Fitting a Nanobody to an HdeA/HdeB Family Chaperone

A protein surface that mixes small nonpolar side chains with scattered charges poses a chemical problem: a binder must cover the nonpolar parts closely without stripping water from polar groups that it cannot pair. The site considered here, on an HdeA/HdeB family chaperone from Rhodoblastus, was of this kind, and the binder was a 122-residue nanobody. All structures were computed, and changes in binding were read from a structure prediction model's rating of each interface, not from experiment.

Target sequence: MKKTAICLALGLALAPTVSSAQLMIDTTKITCGEFVAMSPADADMVASWFSGWFNQKLGYTLVDLEAFHRNTANIAKYCAANPKDQLFGVVQAAVNQAVKKQ

Starting nanobody: QVQLVESGGGLVQAGGSLRLSCAASGSLSGLLAMGWYRQAPGKQRELVAVISSAGRTFYADSVEGRSTISSDNAKNTVYLQLSSLKPEDTAVYYCNADILRYGPTREYYDYWGQGTQVTVSS

Predicted structure:
């Protein structure tokens, strides 16, 4: 009887169970302070969502990616100085101003 | 419940440098960002620099390229390095912390230090 069980203990003892993964965000309630505290990846995801939301409302299907990144950075800079503002309103105001220039 | 204590201000000659420190104590749960603002006599308080809890940094145009904000999370301390100082940088510099806590409602807390004077002589 010769079963040397190879203990391929993969060293996963510290792996937690999957955390509670359901995160729901009401985009009308995101504050500027929360936006600047997001990771860059989360901030880009939120900015992309607003870009799609407002572009759909305006009937636009083309996205200038350089302008998108510049506008996102400008909004983040505004938000750092105005942490109590609601992000949705800040983006709406920026969109309204851009439409006016046309 | 949060106290912010600034240090490192003083008199410096134009072209010189200063490092401001802000030590935070108390409950920082829900911290979104810490930053530096300044107010010169007869002027409105203005942003200088912010560091978010994600480590993102933001600077006012007037100090961009001449300032660096950083944090030492082990010490709950935020630093502002100012260089190439000009007489127009003369102001009281205030540390700020923005905290948002989620209870039954969103509760926003805005904490300020006492301020530290920076004076830049020509």
């Amino acid at each position: 009887m010769k079963k040397t069980a190879i203990c391929l203990a993969l060293g996963l003892a510290l792996a937690p169970t999957v955390s509670s993964a359901q995160l729901m965000i009401d985009t009308t309630k995101i504050t500027c302070g929360e936006f600047v505290a997001m990771s860059p990846a989360d901030a880009d995801m939120v900015a992309s969502w607003f870009s799609g939301w407002f572009n759909q409302k305006l009937g636009y299907t083309l996205v200038d990616l350089e302008a998108f990144h510049r506008n996102t950075a400008n909004i983040a800079k505004y938000c750092a100085a105005n942490p109590k503002d609601q992000l949705f309103g800040v983006v709406q105001a920026a969109v309204n101003q851009a439409v006016k220039k046309q | 419940q949060v106290q912010l204590v600034e240090s490192g201000g003083g008199l410096v000659q134009a072209g010189g440098s200063l490092r401001l420190s802000c030590a935070a104590s108390g409950s920082l749960s829900g911290l979104l960002a810490m930053g530096w603002y300044r107010q010169a006599p007869g002027k409105q308080r203005e942003l200088v620099a912010v560091i978010s809890s994600a480590g993102r940094t933001f600077y006012a145009d007037s100090v961009e390229g001449r300032s660096t904000i950083s944090s030492d999370n082990a010490k709950n301390t935020v630093y502002l390095q100012l260089s190439s100082l000009k007489p127009e940088d003369t102001a009281v510099y205030y540390c700020n912390a923005d905290i948002l806590r989620y209870g039954p409602t969103r509760e926003y807390y805005d904490y300020w230090g006492q301020g530290t004077q920076v004076t830049v002589s020509s």

Residues are numbered sequentially along each chain, not by an antibody convention. In the starting model, the nanobody's CDR1 and CDR2 loops and nearby framework lay against helical stretches of the target around Val36 and Ala80, while CDR3 reached the target's Lys29, Glu34, Pro83 and Lys84. Every replacement was made in the nanobody, and each trial was compared with the incumbent, the best design up to that point.

The first trial, Phe58→Ile in CDR2, produced a large decrease in predicted affinity. The phenylalanine had rested against the target's Val36, Ala76, Lys77 and Ala80; with isoleucine, the nanobody could not be placed reliably. Both side chains are nonpolar, so the size and flatness of the ring probably mattered in spanning the two helices.

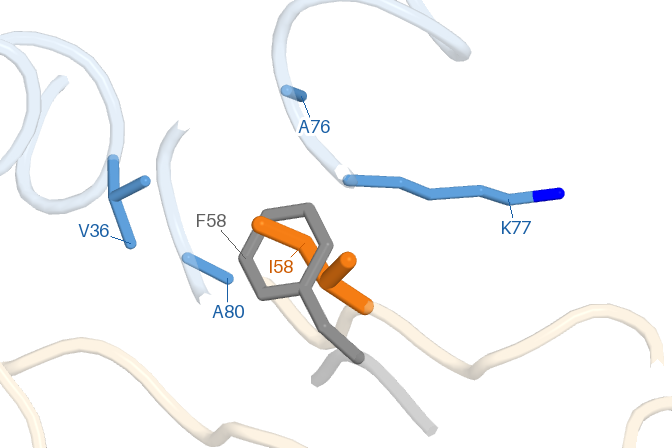
Phe58→Ile, with the old side chain in gray, the new one in orange, and the target's Val36, Ala76, Lys77 and Ala80 in blue. Here and below, any dashes link polar atoms that lie close in one sampled model; the text goes by what most predictions agree on, which may be fewer bonds.

With Tyr108→Glu in CDR3, predicted affinity increased. The tyrosine had lain against the target's Pro83 and Lys84, whereas the glutamate formed a hydrogen bond to its Thr31. This polar pairing apparently outweighed both the lost packing and the loss of a hydrogen bond from the nanobody's Tyr102 to the target's Glu34. The variant became the incumbent.

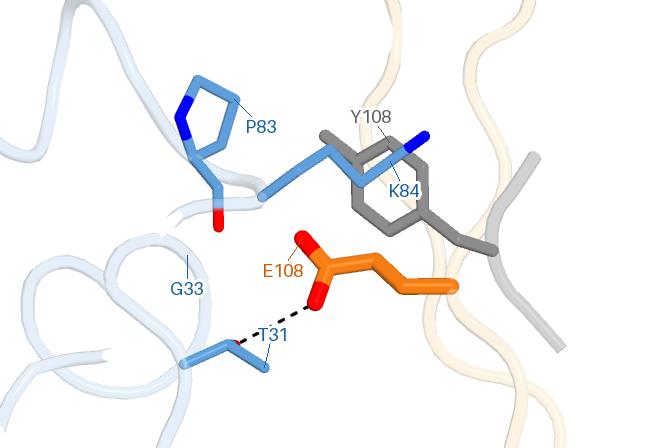
Tyr108→Glu beside the target's Thr31, Gly33, Pro83 and Lys84.

Phe58→Thr together with Tyr109→Glu lowered predicted affinity sharply. No dependable binding arrangement emerged. Tyr109, in CDR3, had made no consistent contact, so suspicion fell on threonine, which is too small and polar to cover the patch under Phe58, although the two replacements were not separated.

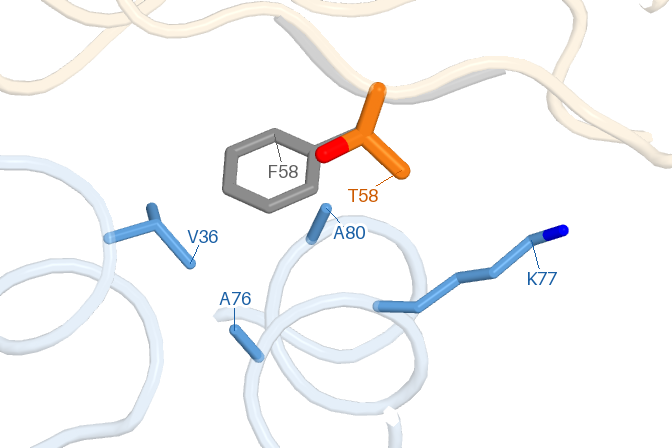
Phe58→Thr, overlaid on the earlier pose, with the target's Val36, Ala76, Lys77 and Ala80.

The next trial paired Ala54→Leu with Tyr59→Glu, both in CDR2, and predicted affinity decreased. Leucine packed against the target's Ser39, which alanine had only grazed, while glutamate, like the tyrosine before it, scarcely reached the target's Lys77. Meanwhile the nanobody's Ser52 lost its hydrogen bond to the backbone of target Val36, and framework Glu64 lost its salt bridge to Lys77. The loop may have shifted at the expense of these bonds.

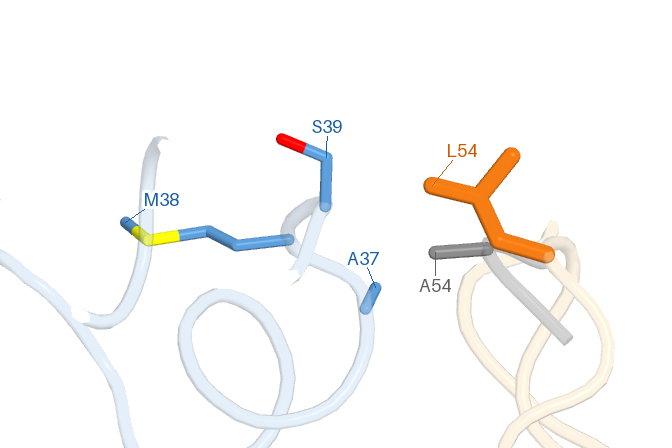
Ala54→Leu near the target's Ala37, Met38 and Ser39.

A large decrease in predicted affinity followed Leu32→Tyr in CDR1 and Arg56→Lys in CDR2. Leucine had fitted against the target's Gly33, Glu34 and Ala37, and arginine had donated a hydrogen bond to the backbone of its Phe35. The variant had no well-defined position. Tyrosine may have been too bulky for so close an approach, or lysine may have lacked arginine's reach and bonding geometry.

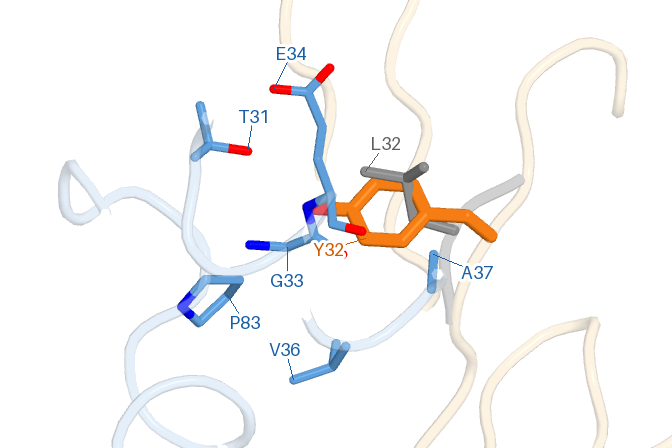
Leu32→Tyr, superimposed on the earlier pose, with target residues including Gly33, Glu34 and Ala37.

Asp98→Leu and Asp110→Thr, both in CDR3, increased predicted affinity. Leucine packed on the target's Pro83, as aspartate had, but offered the proline ring a nonpolar partner. Threonine gave up a salt bridge with the target's Lys84 and kept only a glancing contact. The nanobody's Glu108 now packed on target Thr31, though it also came near the like charge of Glu34. Better matching at the proline was a plausible explanation, but neither replacement was tested alone. Both were carried forward.

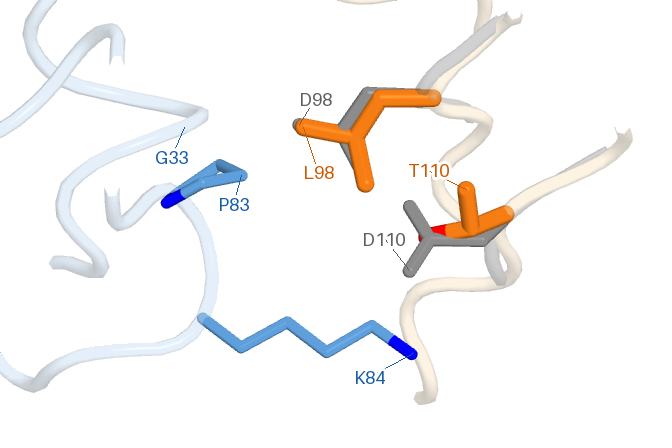
Asp98→Leu and Asp110→Thr with the target's Gly33, Pro83 and Lys84.

When Ala54→Phe was combined with Arg106→His, predicted affinity fell steeply. Arginine, in CDR3, had formed a salt bridge with the target's Glu34 and a hydrogen bond to the backbone of its Lys29; the variant could not be docked with confidence. Histidine, shorter and mostly uncharged, would be a poor substitute, and phenylalanine might have crowded the target's Ala37 to Ser39, which alanine had just brushed.

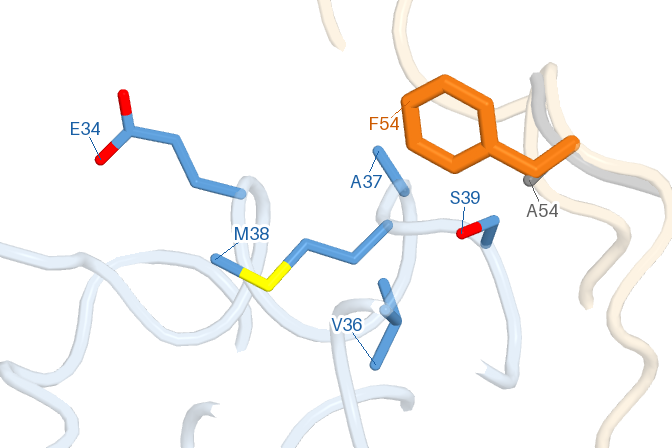
Ala54→Phe, laid onto the earlier pose, with target residues including Ala37, Met38 and Ser39.

Tyr59→Ile left predicted affinity essentially unchanged. In this incumbent, position 59 formed a hydrogen bond to the target's Lys77 through its own backbone, and isoleucine preserved it. A main-chain bond can often survive a change of side chain. The incumbent was retained.

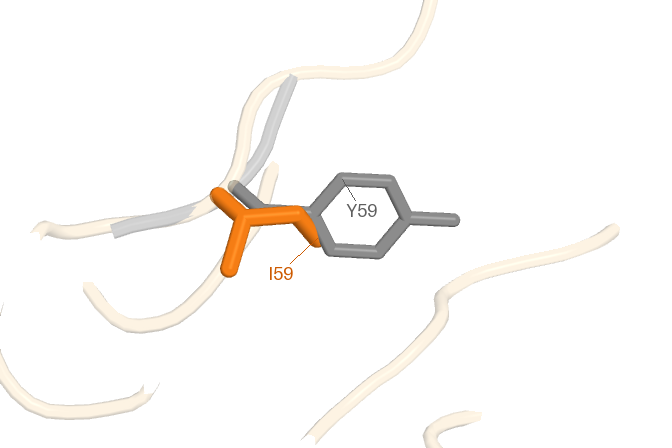
Tyr59→Ile, with no target residue close enough to be drawn.

The pair Ser52→Asp and Tyr109→Phe decreased predicted affinity greatly. Serine, in CDR2, had packed on the target's Val36 and bonded to its backbone, whereas Tyr109 had no regular partner. The modelled complex became uncertain, most plausibly because aspartate pressed a larger, charged group against a nonpolar side chain and a backbone carbonyl.

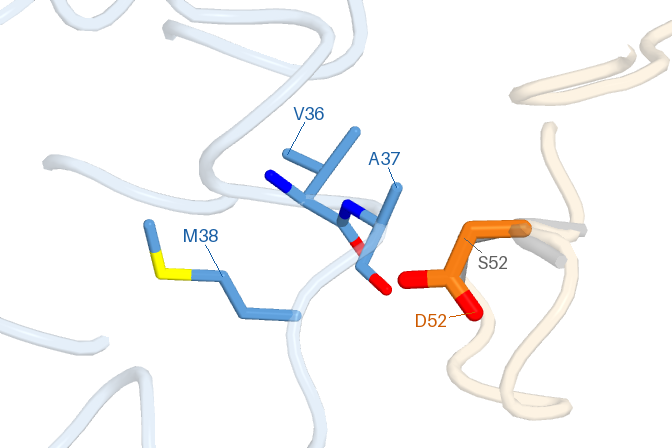
Ser52→Asp, overlaid on the earlier pose, with the target's Val36, Ala37 and Met38.

Leu98→Thr with Thr110→Glu also brought a large decrease in predicted affinity. Threonine still touched the target's Pro83, and glutamate packed on its Lys84 without forming a salt bridge. The nanobody's Glu108 moved clear of target Glu34 but lost a backbone hydrogen bond to Lys84. Reduced nonpolar cover over the proline, or the return of an acid at 110, could have contributed, though the contacts hardly explained so large a fall.

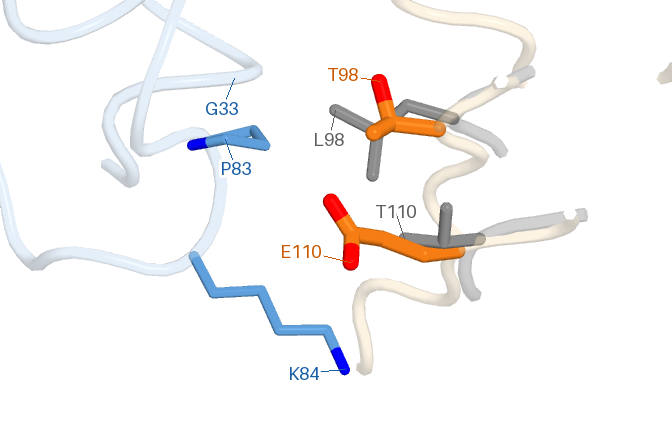
Leu98→Thr and Thr110→Glu beside the target's Gly33, Pro83 and Lys84.

Tyr102→Val in CDR3 made no appreciable difference to predicted affinity, and was not kept. Neither side chain held a steady contact with the target. The hydrogen bond from the nanobody's Arg106 to the backbone of target Lys29 disappeared, which suggested that it was dispensable.

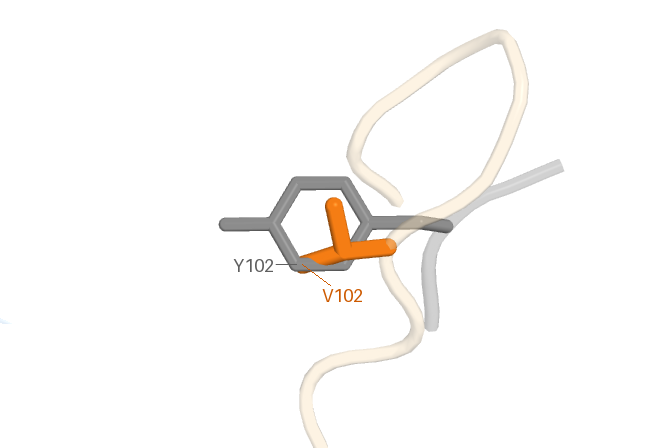
Tyr102→Val, with no target residue near enough to appear.

After Phe58→Val and Leu100→His, predicted affinity dropped markedly. The replacements removed the ring from the patch around target Val36 and Ala80, and a CDR3 leucine that had leaned on target Glu34. No reliable complex was found. The earlier result with isoleucine suggested that valine, smaller still, could account for this, leaving the effect of histidine unknown.

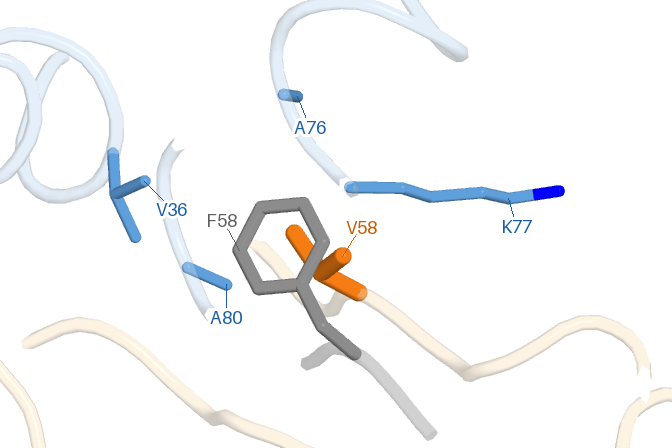
Phe58→Val with the target's Val36, Ala76, Lys77 and Ala80.

For Thr57→Leu in CDR2, predicted affinity held about level. Despite lying between Arg56 and Phe58 of the nanobody, neither residue engaged the target consistently. Nearby Ser52 ceased to pack on target Val36, at no evident cost, and the incumbent stood.

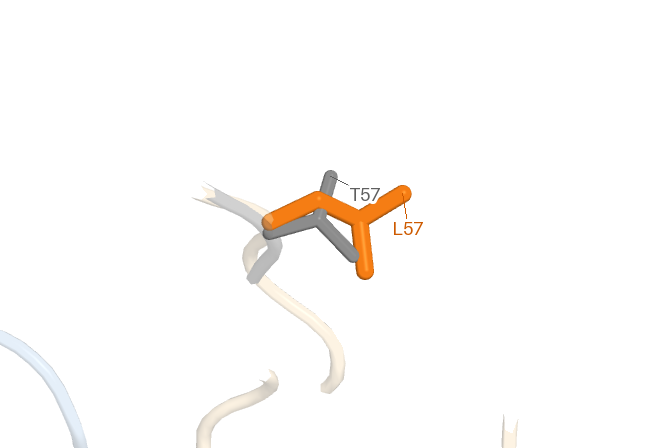
Thr57→Leu, with no target residue within drawing range.

Ser52→Gly together with Tyr59→Ile raised predicted affinity. Glycine gave up serine's hydrogen bond and only skimmed the target's Val36 and Ala37, while isoleucine kept the backbone bond to its Lys77. The nanobody's Ala54 now packed on target Ser39, and its Arg56 on Ser39 and Pro40. In exchange, Phe58 stopped packing on target Lys77, Leu100 left Glu34, and Arg106 lost its bond to Lys29. Since Tyr59→Ile alone had been neutral, glycine was the likelier cause, perhaps letting CDR2 settle closer to the target. The double variant became the incumbent.

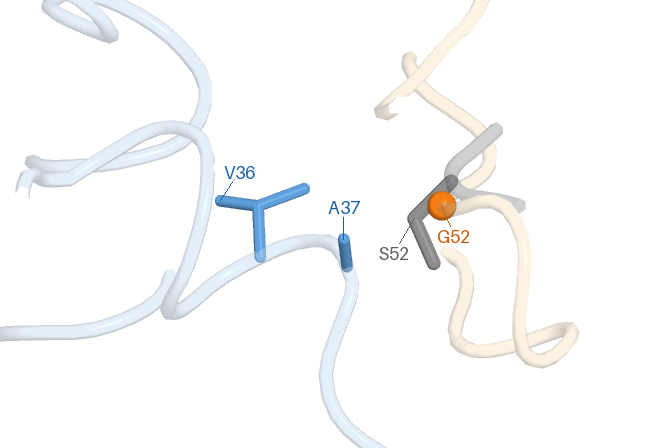
Ser52→Gly next to the target's Val36 and Ala37.

Ala33→Met in CDR1, accompanied by Thr57→Leu, gave about the same predicted affinity. Methionine packed on the target's Val36 and Pro83, where alanine had merely brushed Val36, and position 57 again had no steady partner. The added contact brought no evident benefit, and neither replacement was adopted.

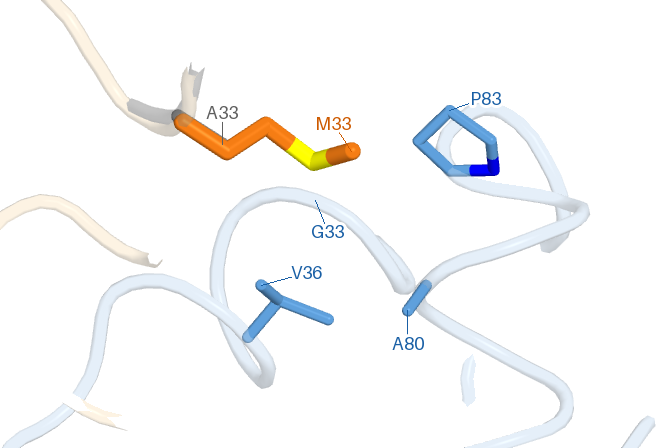
Ala33→Met among the target's Gly33, Val36, Ala80 and Pro83.

Tyr102→Val and Gly103→Arg caused a large decrease in predicted affinity. Neither CDR3 position had been in steady contact, so lost contacts did not explain why the variant had no convincing pose. Valine had been tolerated in an earlier incumbent, which pointed toward arginine; the loop may have needed glycine's backbone freedom to fold into place.

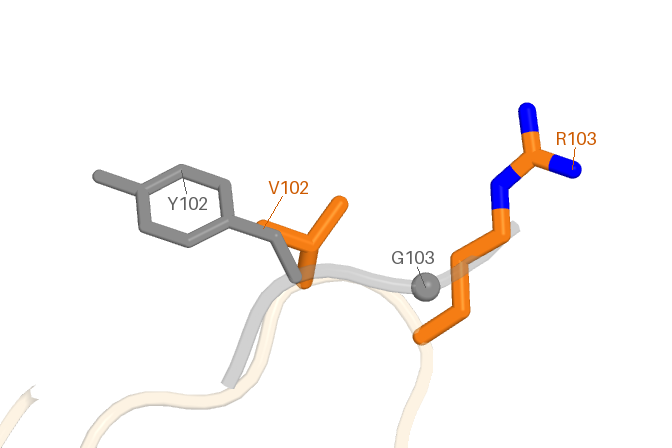
Tyr102→Val and Gly103→Arg, laid onto the earlier pose, with no target residue close enough to be shown.

With Ala33→Trp and Val50→Phe, predicted affinity was much reduced. Alanine had lain just within reach of the target's Val36, and valine, in CDR2, had packed on its Ala80. The model could not settle on a position for the variant. Flexible methionine had fitted at 33, but one or both of these rigid rings probably overfilled the space.

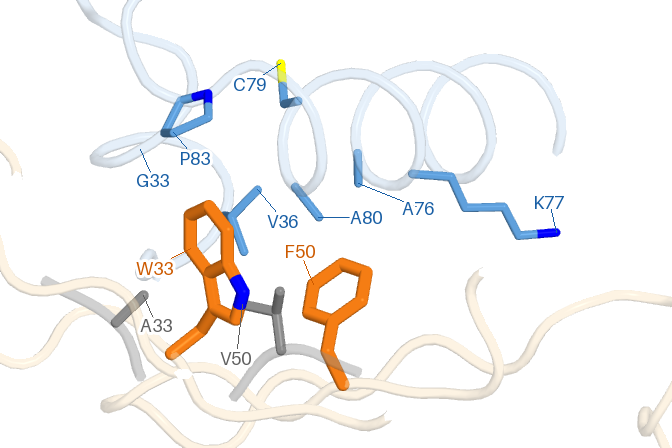
Ala33→Trp and Val50→Phe with target residues including Val36, Ala80 and Pro83.

Phe58→Asp with Arg106→Lys decreased predicted affinity severely. The ring had covered the target's Val36, Ala76 and Ala80, and arginine had paired with its Glu34; the variant lacked a trustworthy pose. Lysine preserved the positive charge, but aspartate would have set a carboxylate against nonpolar side chains, probably the more damaging change.

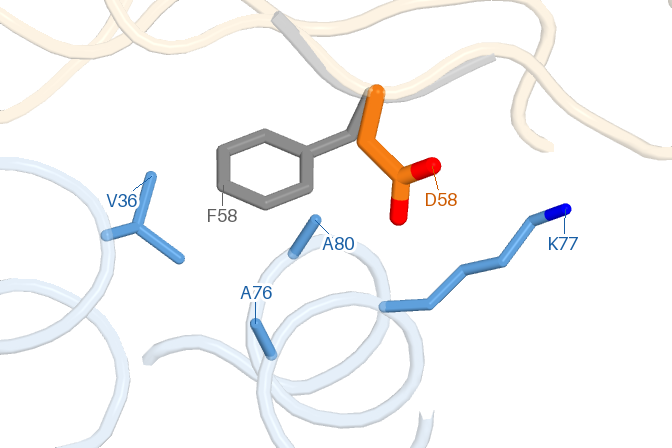
Phe58→Asp, superimposed on the earlier pose, with the target's Val36, Ala76, Lys77 and Ala80.

Phe58→Ser, again with Arg106→Lys, likewise gave a large decrease in predicted affinity. The same contacts were at stake, and again the binding arrangement was unresolved. Serine is uncharged but would leave the target's nonpolar patch uncovered, so loss of the ring fitted every result at position 58. Whether lysine alone could serve at 106 remained unknown.

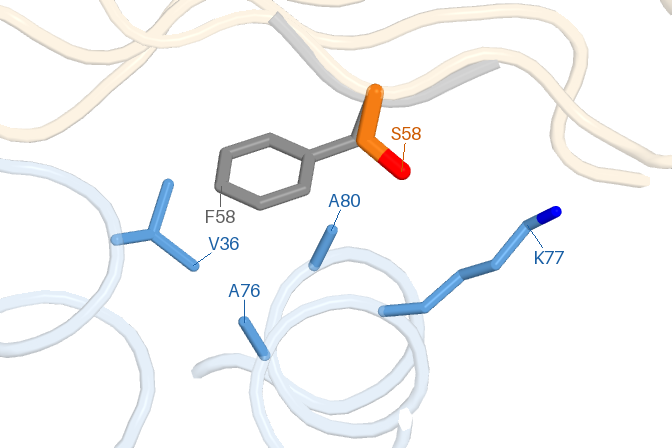
Phe58→Ser, overlaid on the earlier pose, with the target's Val36, Ala76, Lys77 and Ala80.

The best design overall carried Ser52→Gly, Tyr59→Ile, Asp98→Leu, Tyr108→Glu and Asp110→Thr. It had a confidently modelled interface and showed a large increase in predicted affinity over the starting nanobody.

Final nanobody: QVQLVESGGGLVQAGGSLRLSCAASGSLSGLLAMGWYRQAPGKQRELVAVIGSAGRTFIADSVEGRSTISSDNAKNTVYLQLSSLKPEDTAVYYCNALILRYGPTREEYTYWGQGTQVTVSS

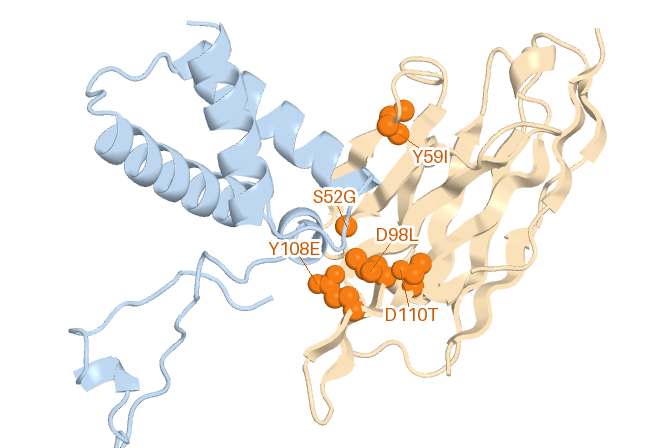
The whole final complex, with the target in pale blue, the nanobody in pale orange, and side chains that differ from the start as orange spheres.

For this target, the predictions favored a nonpolar center with polar contacts around it. The clearest preference was for phenylalanine at nanobody position 58, over the target's Val36, Ala76 and Ala80. Around it, aliphatic side chains supplied the packing: Leu32 on target Gly33, Glu34 and Ala37, Leu47 on Ala81, Val50 on Ala80, and Leu98 on Pro83. The favored CDR2 had small residues, glycine at 52 and alanine at 54, with Arg56 bonded to the backbone of target Phe35 and Met38. At the rim, the nanobody's Arg106 paired with target Glu34, Glu108 with Thr31, and Asp61 and the backbone of residue 59 with Lys77, while a neutral residue sufficed at 110.

The predictions argued most firmly against smaller or polar side chains at 58. Less certainly, because these changes came in pairs, they also disfavored large rings at 32, 33, 50 and 54, an acid at 52, polar residues at 98, and the loss of Arg56, Gly103 or Arg106. Positions 57, 59 and 102 accepted the aliphatic replacements tried there with little change in predicted affinity.